Q: The target is a CBS domain-containing protein from Terriglobus albidus.

Target sequence: MREGLTDMNITVKDAMSKSVVACVSTESCQRAAELMRRHHVGAIPVVSDKNSRHLIGIVTDRDLAMKLVAMGRNAAVPVFNVMTMNPITCRANDPLDVCEEKMRLHRVRRVPVVDELGSCIGIVSQADVALHDDAQHLQSTVSTISRPDPLLAA

Starting minibinder: MEEESEEEKKKFAEELKKQLIQYFKNIRKHVKEIRKKGKYSKKEIKELIKVHKENLKIFKKIVKEFKDDKEVQKEFKELQKDLEEYLKN

Backbone model:
């Protein structure tokens, strides 16, 4: 019965990456930057530890530029000193377009996915959304995120 | 030059304070909501509270940087008290 309706039943779980590249909060800013470079991303979720993986923040290349480099701080300092607390998140059972809307409203390209207890169980990127949108949704999503300044989305 | 750098450091401290206080409030809200749902066992709630307590240890060094800030200290102490009460109940 898909032909008479938009494909609005795609969930965050369907699109998310379950292999989350994350930092533990006590790992260095240098380590976060290495992960960004290696994985070609501008943002890394920060978790409490490798076992619980409780999400406590997100560190961005902008955080590193503004809070580490511009302040003359040593790259060995832990990421929790520079990370953004209270990141925008989605839930696995959320409709994907809800997560897409959060990306647009908050100008972020990567949104961590958490369970009800706050553990990071995945991540959704702009690229993940693009793979699951039809041509119309893809055009709308790219136009919104790209228009103001692509570097702001990091 | 050095005056501009000091002003930038002050702006970062103010932003960090705002995020820290909001983080404490979010923890309190999250634990309260999970407890109210009645969906989770006492053991599951206790494990969540322990995770939050360990996370607070991570931020203890940052909280010490705000030792003279009454709002940060109050919010930190109130959160710790709430978590201890929840462990007892």
């Amino acid at each position: 019965m898909r032909e008479g309706l938009t494909d609005m039943n795609i969930t965050v779980k369907d699109a998310m990456s379950k292999s989350v590249v994350a930092c533990v909060s006590t790992e260095s800013c240098q380590r976060a930057a290495e992960l960004m470079r290696r994985h070609h991303v501008g943002a890394i979720p920060v978790v409490s530890d490798k076992n619980s993986r409780h999400l406590i923040g997100i560190v961005t290349d902008r955080d590193l530029a503004m809070k580490l480099v511009a302040m003359g701080r040593n790259a060995a300092v832990p990421v929790f000193n520079v990370m953004t607390m209270n990141p925008i998140t989605c839930r696995a059972n959320d409709p994907l377009d809800v997560c897409e809307e959060k990306m647009r409203l908050h100008r972020v390209r990567r949104v961590p996915v958490v369970d009800e207890l706050g553990s990071c169980i995945g991540i959704v990127s702009q690229a993940d959304v693009a793979l699951h949108d039809d041509a119309q949704h893809l055009q709308s999503t790219v136009s919104t995120i790209s228009r103001p300044d692509p570097l702001l989305a990091a | 030059m050095e005056e501009e750098s000091e002003e930038e450091k002050k702006k970062f401290a103010e932003e960090l304070k705002k995020q820290l206080i909001q983080y404490f409030k979010n923890i309190r809200k999250h634990v309260k909501e999970i407890r109210k749902k009645g969906k989770y066992s006492k053991k599951e709630i206790k494990e969540l509270i322990k995770v939050h307590k360990e996370n607070l240890k991570i931020f203890k060094k940052i909280v010490k940087e705000f030792k003279d800030d009454k709002e940060v200290q109050k919010e930190f102490k109130e959160l710790q008290k709430d978590l201890e009460e929840y462990l007892k109940n």

A: Every structure and outcome here is a computed prediction, with no experimental confirmation.

Q: Are E2S and I58M together likely to make the binder stickier toward the target?

A: Yes, it is predicted to be stickier, and this candidate becomes the current lead. Binder position 2 has no stable contact before or after. In helix 2, Ile58 rests against the target's Ser25 and Phe80, while Met58 keeps only Ser25. These contacts don't explain the gain, and neither replacement can be credited alone.

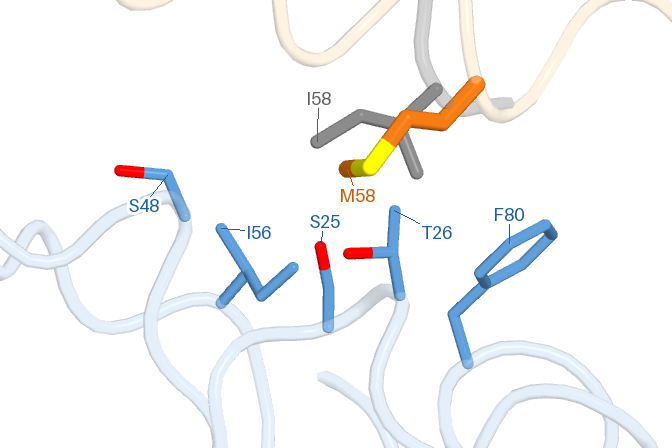
I58M, with the old side chain gray, the new one orange, and target residues including Ser25 and Phe80 blue. In every panel, a dashed line is a polar contact in that particular model; the text counts only contacts that most of the models share.

Q: Does Q19L strengthen or weaken the complex?

A: It is predicted to weaken it greatly. The binder's Gln19, in helix 1, lies against the target's Met85 and hydrogen-bonds to that residue's backbone, while its own backbone bonds to target Asn86. With leucine, no reliable binding arrangement emerges, perhaps because its side chain cannot hydrogen-bond.

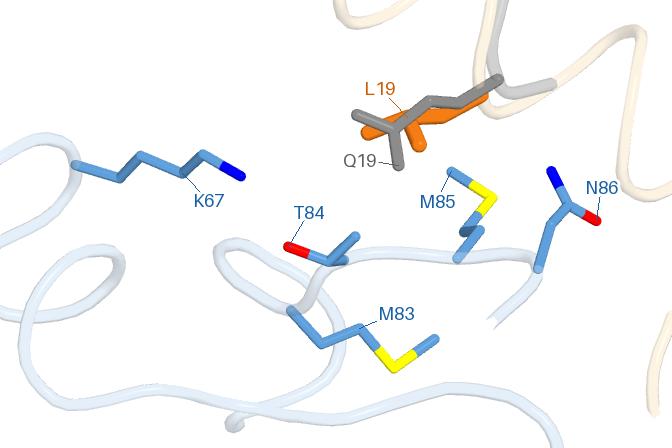
Q19L laid onto the current lead's pose, near target Met85 and Asn86.

Q: Is the interaction likely to be reinforced by Q19L with F59W?

A: No, it is expected to be severely undermined. The binder's Phe59, in helix 2, touches target Met83 and Met85, but this candidate cannot be placed with confidence. Q19L does that alone, so tryptophan's own effect is unknown.

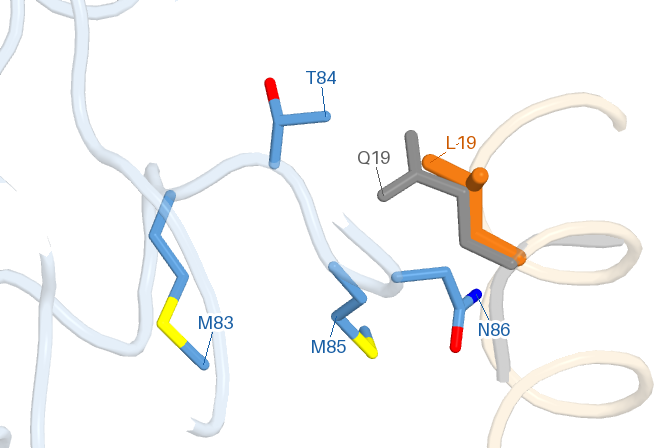
Q19L from the paired replacement, overlaid on the current lead's pose beside target Met83 through Asn86.

Q: Is Q22I a gain, a loss or neutral for binding?

A: Neutral in the prediction, so it is not kept. Either side chain reaches from helix 1 to target Asn86. The binder's Gln19 trades its hydrogen bond to target Met85 for one to Asn86, binder Asn26 loses its bond to Asn86, and binder Phe59 leaves target Met83. The reshuffling brings no evident benefit.

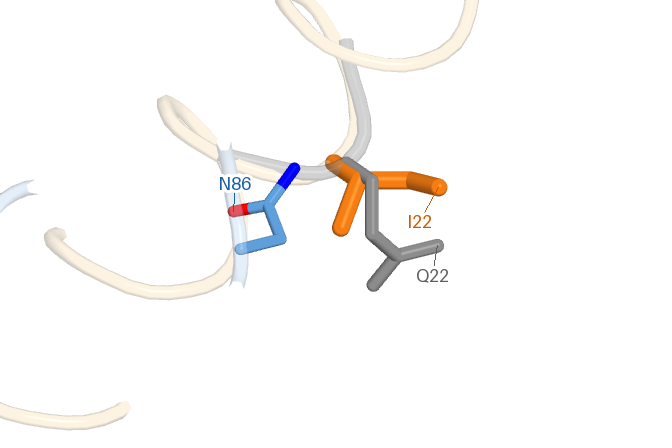
Q22I beside target Asn86.

Q: Would N26R make the binder worse or better at binding?

A: Far worse, as modelled, with no dependable placement on the target. The binder's Asn26, in helix 1, hydrogen-bonds to target Asn86. Arginine can donate hydrogen bonds too, but may be too long for a spacing that suits a short amide.

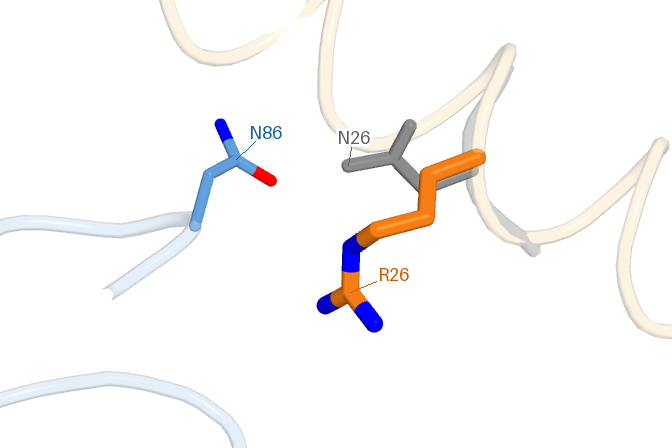
N26R superimposed on the current lead's pose, near target Asn86.

Q: Is Q19V likely to make the binder stickier?

A: No, it is predicted to be much less sticky, and its position on the target is uncertain. Valine, like leucine, lacks the amide of the binder's Gln19, suggesting that a greasy side chain is not enough beside target Met85.

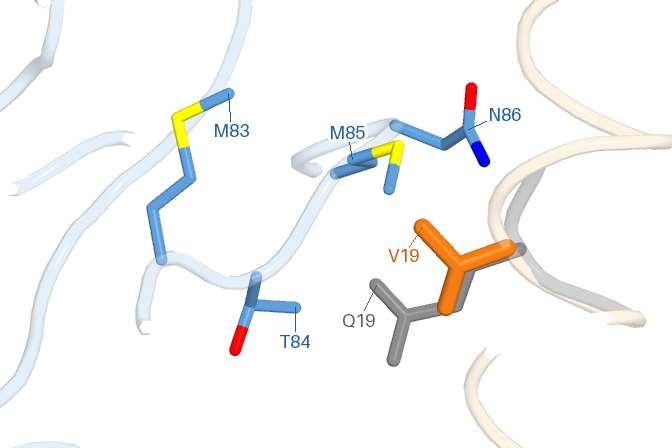
Q19V laid onto the current lead's pose, by target Met85 and Asn86.

Q: Do L20F and N55A strengthen or weaken the complex?

A: They weaken the modelled complex sharply. In binder helix 1, Phe20 meets target Met85 as leucine does. In helix 2, Ala55 gives up asparagine's faint contact with target Ser48, His54 and Ile56. Binder Met58 and Phe59 also lose target Ser25 and Met83, respectively. Helix 2 may sit less snugly, though either replacement could be responsible.

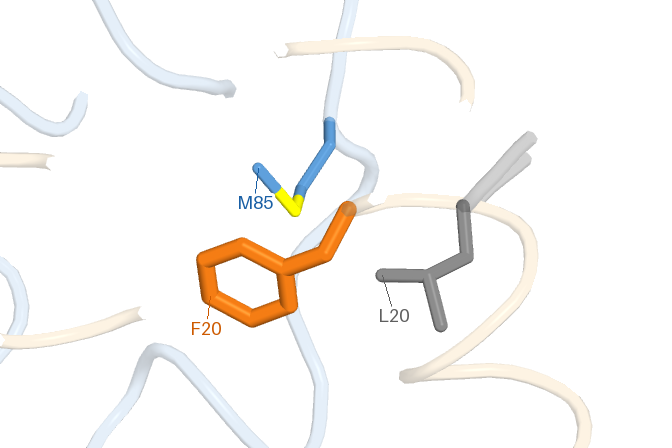
L20F against target Met85.

Q: Are K39T and Y40M likely to reinforce the interaction?

A: No, they are expected to undermine it. In this binder loop, Lys39's salt bridge to target Glu116 becomes a hydrogen bond from threonine. Met40 still touches target Glu116 and Leu117 but lacks tyrosine's hydrogen bond, and binder Lys37 stops packing against Glu116. Losing the positive charge, the ring or both may loosen the loop's hold.

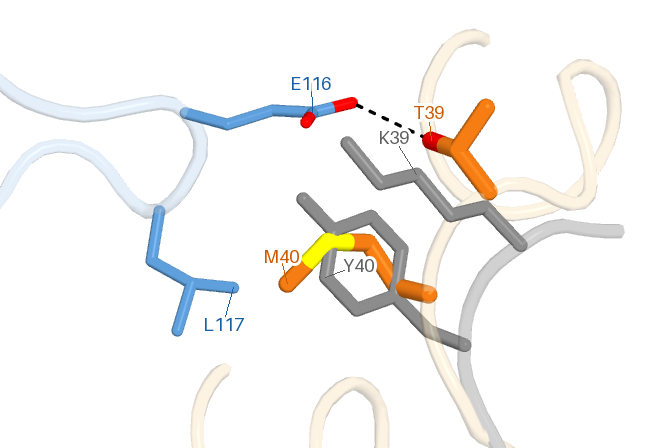
K39T and Y40M beside target Glu116 and Leu117.

Q: How would you label H30F with I62L: gain, loss or neutral?

A: A predicted loss. In binder helix 1, Phe30 keeps histidine's contact with target Leu117 but cannot make its hydrogen bond to the Glu116 backbone. Binder Ile34 and Lys37 also lose their packing against Glu116. In helix 2, Leu62 preserves the contact with target Phe80. That points toward position 30, without isolating it.

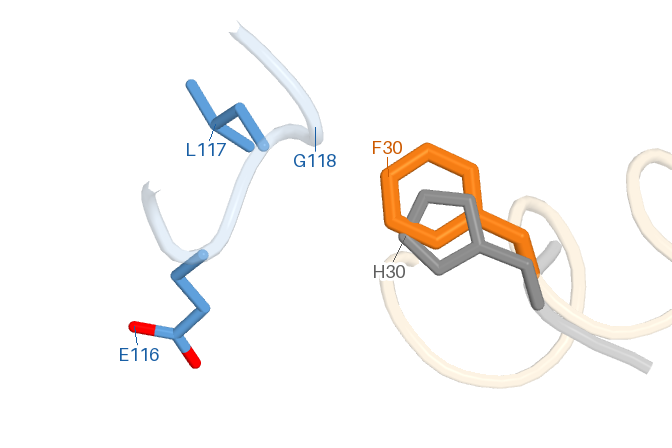
H30F near target Glu116, Leu117 and Gly118.

Q: Hypothetically, would L16Y with I34R make binding worse or better?

A: Worse, by prediction. Both lie in binder helix 1. Where Leu16 only grazes target Met85, tyrosine presses against Asn81 and Met85 and hydrogen-bonds to the Phe80 backbone. Arg34 swaps isoleucine's packing against target Glu116 and Leu117 for a bond to the Glu116 backbone, and approaches target Arg91. Binder Phe59 gains target Ile56, but binder Gln22 and His30 lose their contacts. Those losses and repulsion between the arginines may outweigh the additions.

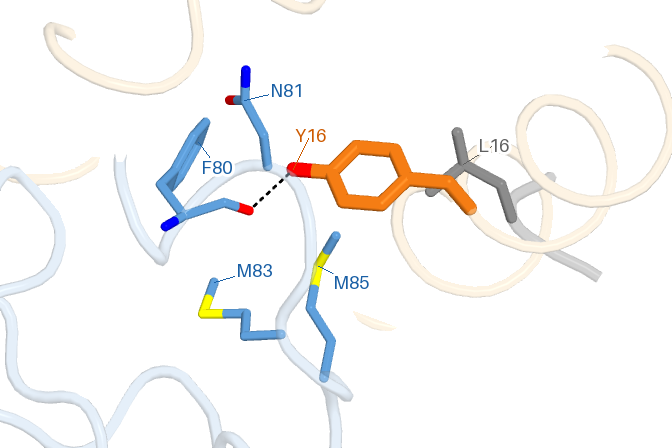
L16Y among target Phe80, Asn81, Met83 and Met85.

Q: Is the binder likely to be stickier with Q19R?

A: No, far less sticky in the prediction, with no convincing bound arrangement. Arginine is polar, so polarity alone seems insufficient. Glutamine's size and neutral amide may be what suit the backbone of target Met85.

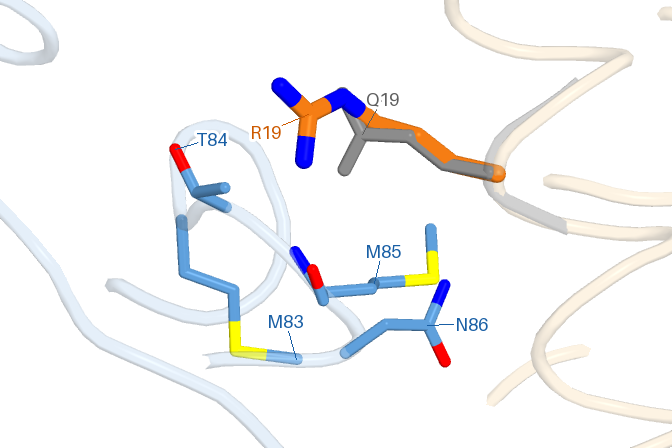
Q19R overlaid on the current lead's pose, near target Met85 and Asn86.

Q: Does K37R strengthen or weaken the complex?

A: It does neither, as computed, so lysine stays. From binder helix 1, arginine keeps the salt bridge to target Glu116 without lysine's packing, suggesting that charge matters most here.

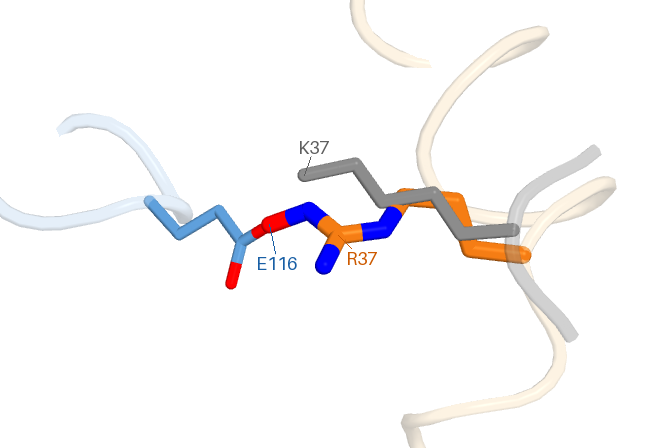
K37R beside target Glu116.

Q: Is the interaction likely to be reinforced by Q19Y and Y40M?

A: No, it is predicted to be badly undermined, leaving no trustworthy pose to inspect. The binder gives up the side chains that hydrogen-bond to target Met85 and Glu116. The other results at position 19 make bulky Tyr19 the likelier cause, though Met40 may contribute.

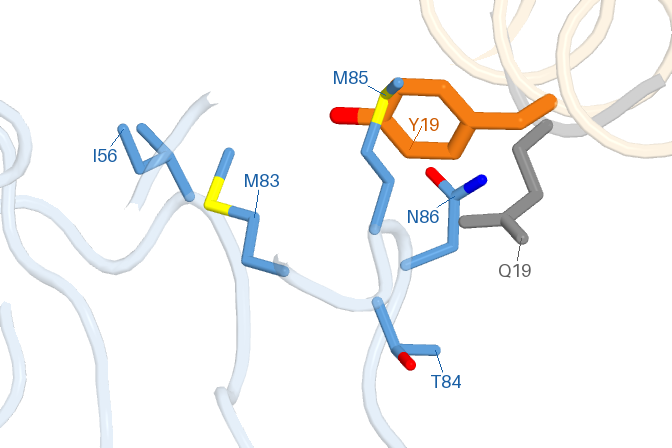
Q19Y laid onto the current lead's pose, by target Ile56, Met85 and Asn86.

Q: Is E54R a gain, a loss or neutral?

A: A predicted gain, and it joins E2S and I58M in the current lead. Glu54, in binder helix 2, has no lasting target contact, whereas arginine forms a salt bridge with target Asp49. Binder Phe59 also picks up target Phe80. Offering an acidic neighbour the opposite charge plausibly explains the improvement.

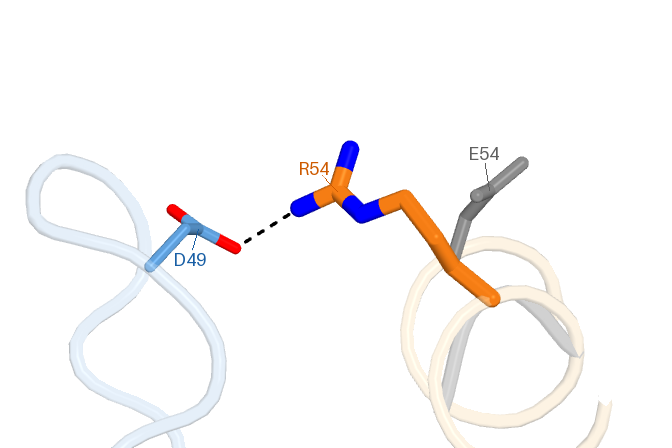
E54R beside target Asp49.

Q: Would N55I make binding worse or better?

A: Neither, as modelled, so the binder keeps Asn55. Isoleucine sits against target Ser48, His54 and Ile56, which asparagine only brushes. Extra nonpolar contact may be worth little on this partly polar patch.

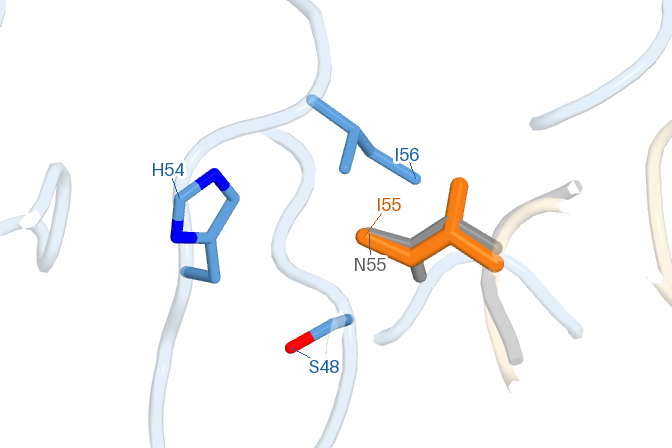
N55I among target Ser48, His54 and Ile56.

Q: Is Q80K likely to make the binder stickier?

A: No, predicted binding is about unchanged, and the current lead stands. Neither side chain engages the target from this spot in binder helix 3, which presumably explains the indifference.

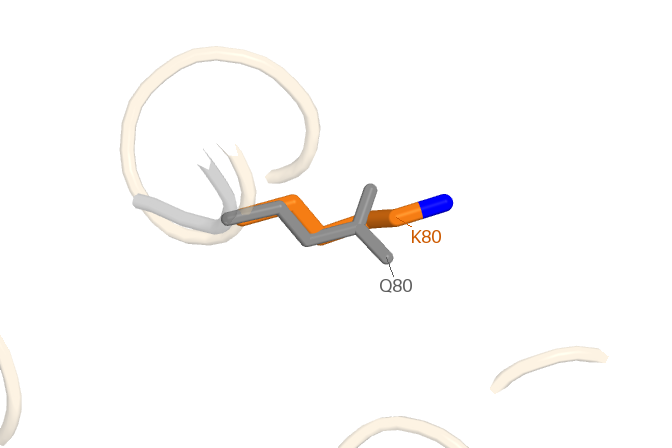
Q80K, with no target residue near enough to draw.

Q: Do Y40F and V72L strengthen or weaken the complex?

A: They strengthen the predicted complex, and both enter the current lead. Binder Phe40 loses tyrosine's hydrogen bond to target Glu116 but still lies against Glu116 and Leu117, so the hydroxyl appears dispensable. Position 72, in binder helix 3, makes no stable target contact either way. Binder Tyr23 gains packing against target Ile56 while losing a backbone bond to Asn86, binder Asn55 gains a hydrogen bond to target Ser48, and binder Lys37 loses its packing against Glu116. The binder may be settling differently, but neither replacement earns sole credit.

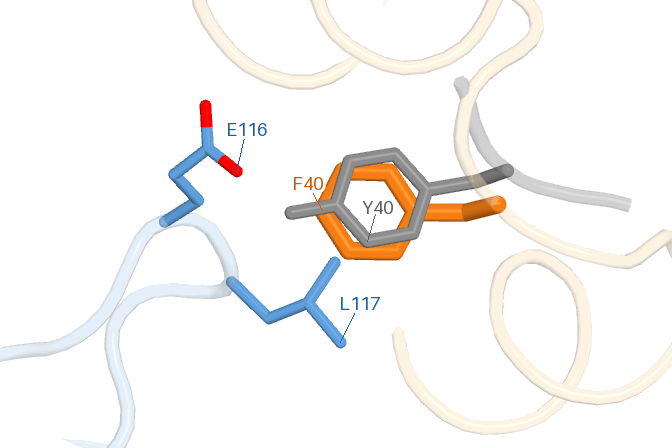
Y40F against target Glu116 and Leu117.

Q: Are M1P and V51I likely to reinforce the interaction?

A: No, it is expected to stay much as it is, and neither is kept. Binder position 1 remains unengaged. In helix 2, Ile51 adds target Ser52 to valine's contact with His54, without apparent benefit.

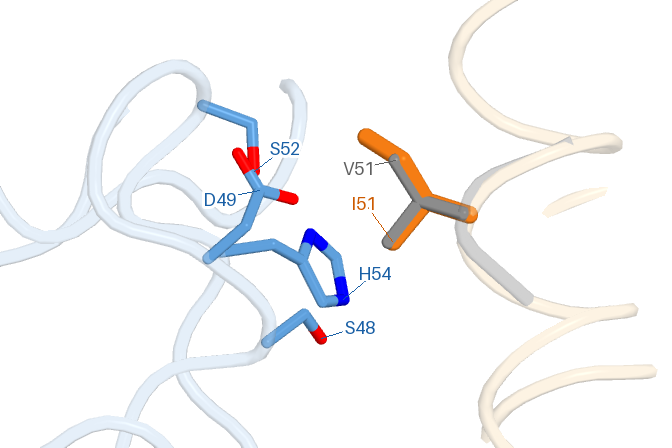
V51I near target Ser48, Asp49, Ser52 and His54.

Q: Which design comes out best overall?

A: The one carrying E2S, Y40F, E54R, I58M and V72L. It is predicted to bind far better than the starting design, with a confidently modelled interface.

Its sequence: MSEESEEEKKKFAEELKKQLIQYFKNIRKHVKEIRKKGKFSKKEIKELIKVHKRNLKMFKKIVKEFKDDKELQKEFKELQKDLEEYLKN

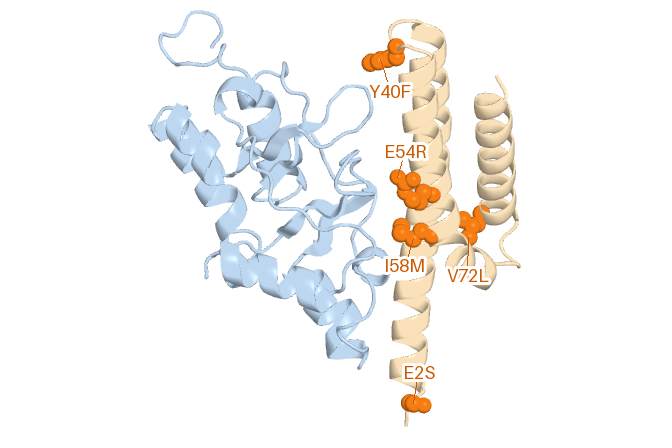
The whole final complex, with the target pale blue, the binder pale orange, and side chains that differ from the start as orange spheres.

Q: What does this target want from a binder?

A: The predictions favor neutral amides at binder positions 19 and 26, hydrogen-bonding to the target's Met85 backbone and Asn86. Around them, they favor hydrophobic or aromatic side chains: binder Leu20, Tyr23 and Phe59 on target Met85, binder Met58, Phe59 and Ile62 on target Phe80, and binder Phe12 by target Met71.

At the target's acidic residues they favor positive charge, with binder Arg54 facing Asp49, and Lys39 plus lysine or arginine at 37 facing Glu116. Binder His30 bonds to the Glu116 backbone and joins Ile34, Phe40 and Leu48 around target Leu117.

They argue most strongly against replacing binder Gln19 or putting arginine at 26. Paired replacements also caution, less conclusively, against enlarging binder Leu20 while trimming Asn55, removing His30's hydrogen bond or Lys39's charge, and placing positive charge near target Arg91. Simply adding nonpolar contact at binder position 51 or 55 brings no predicted advantage.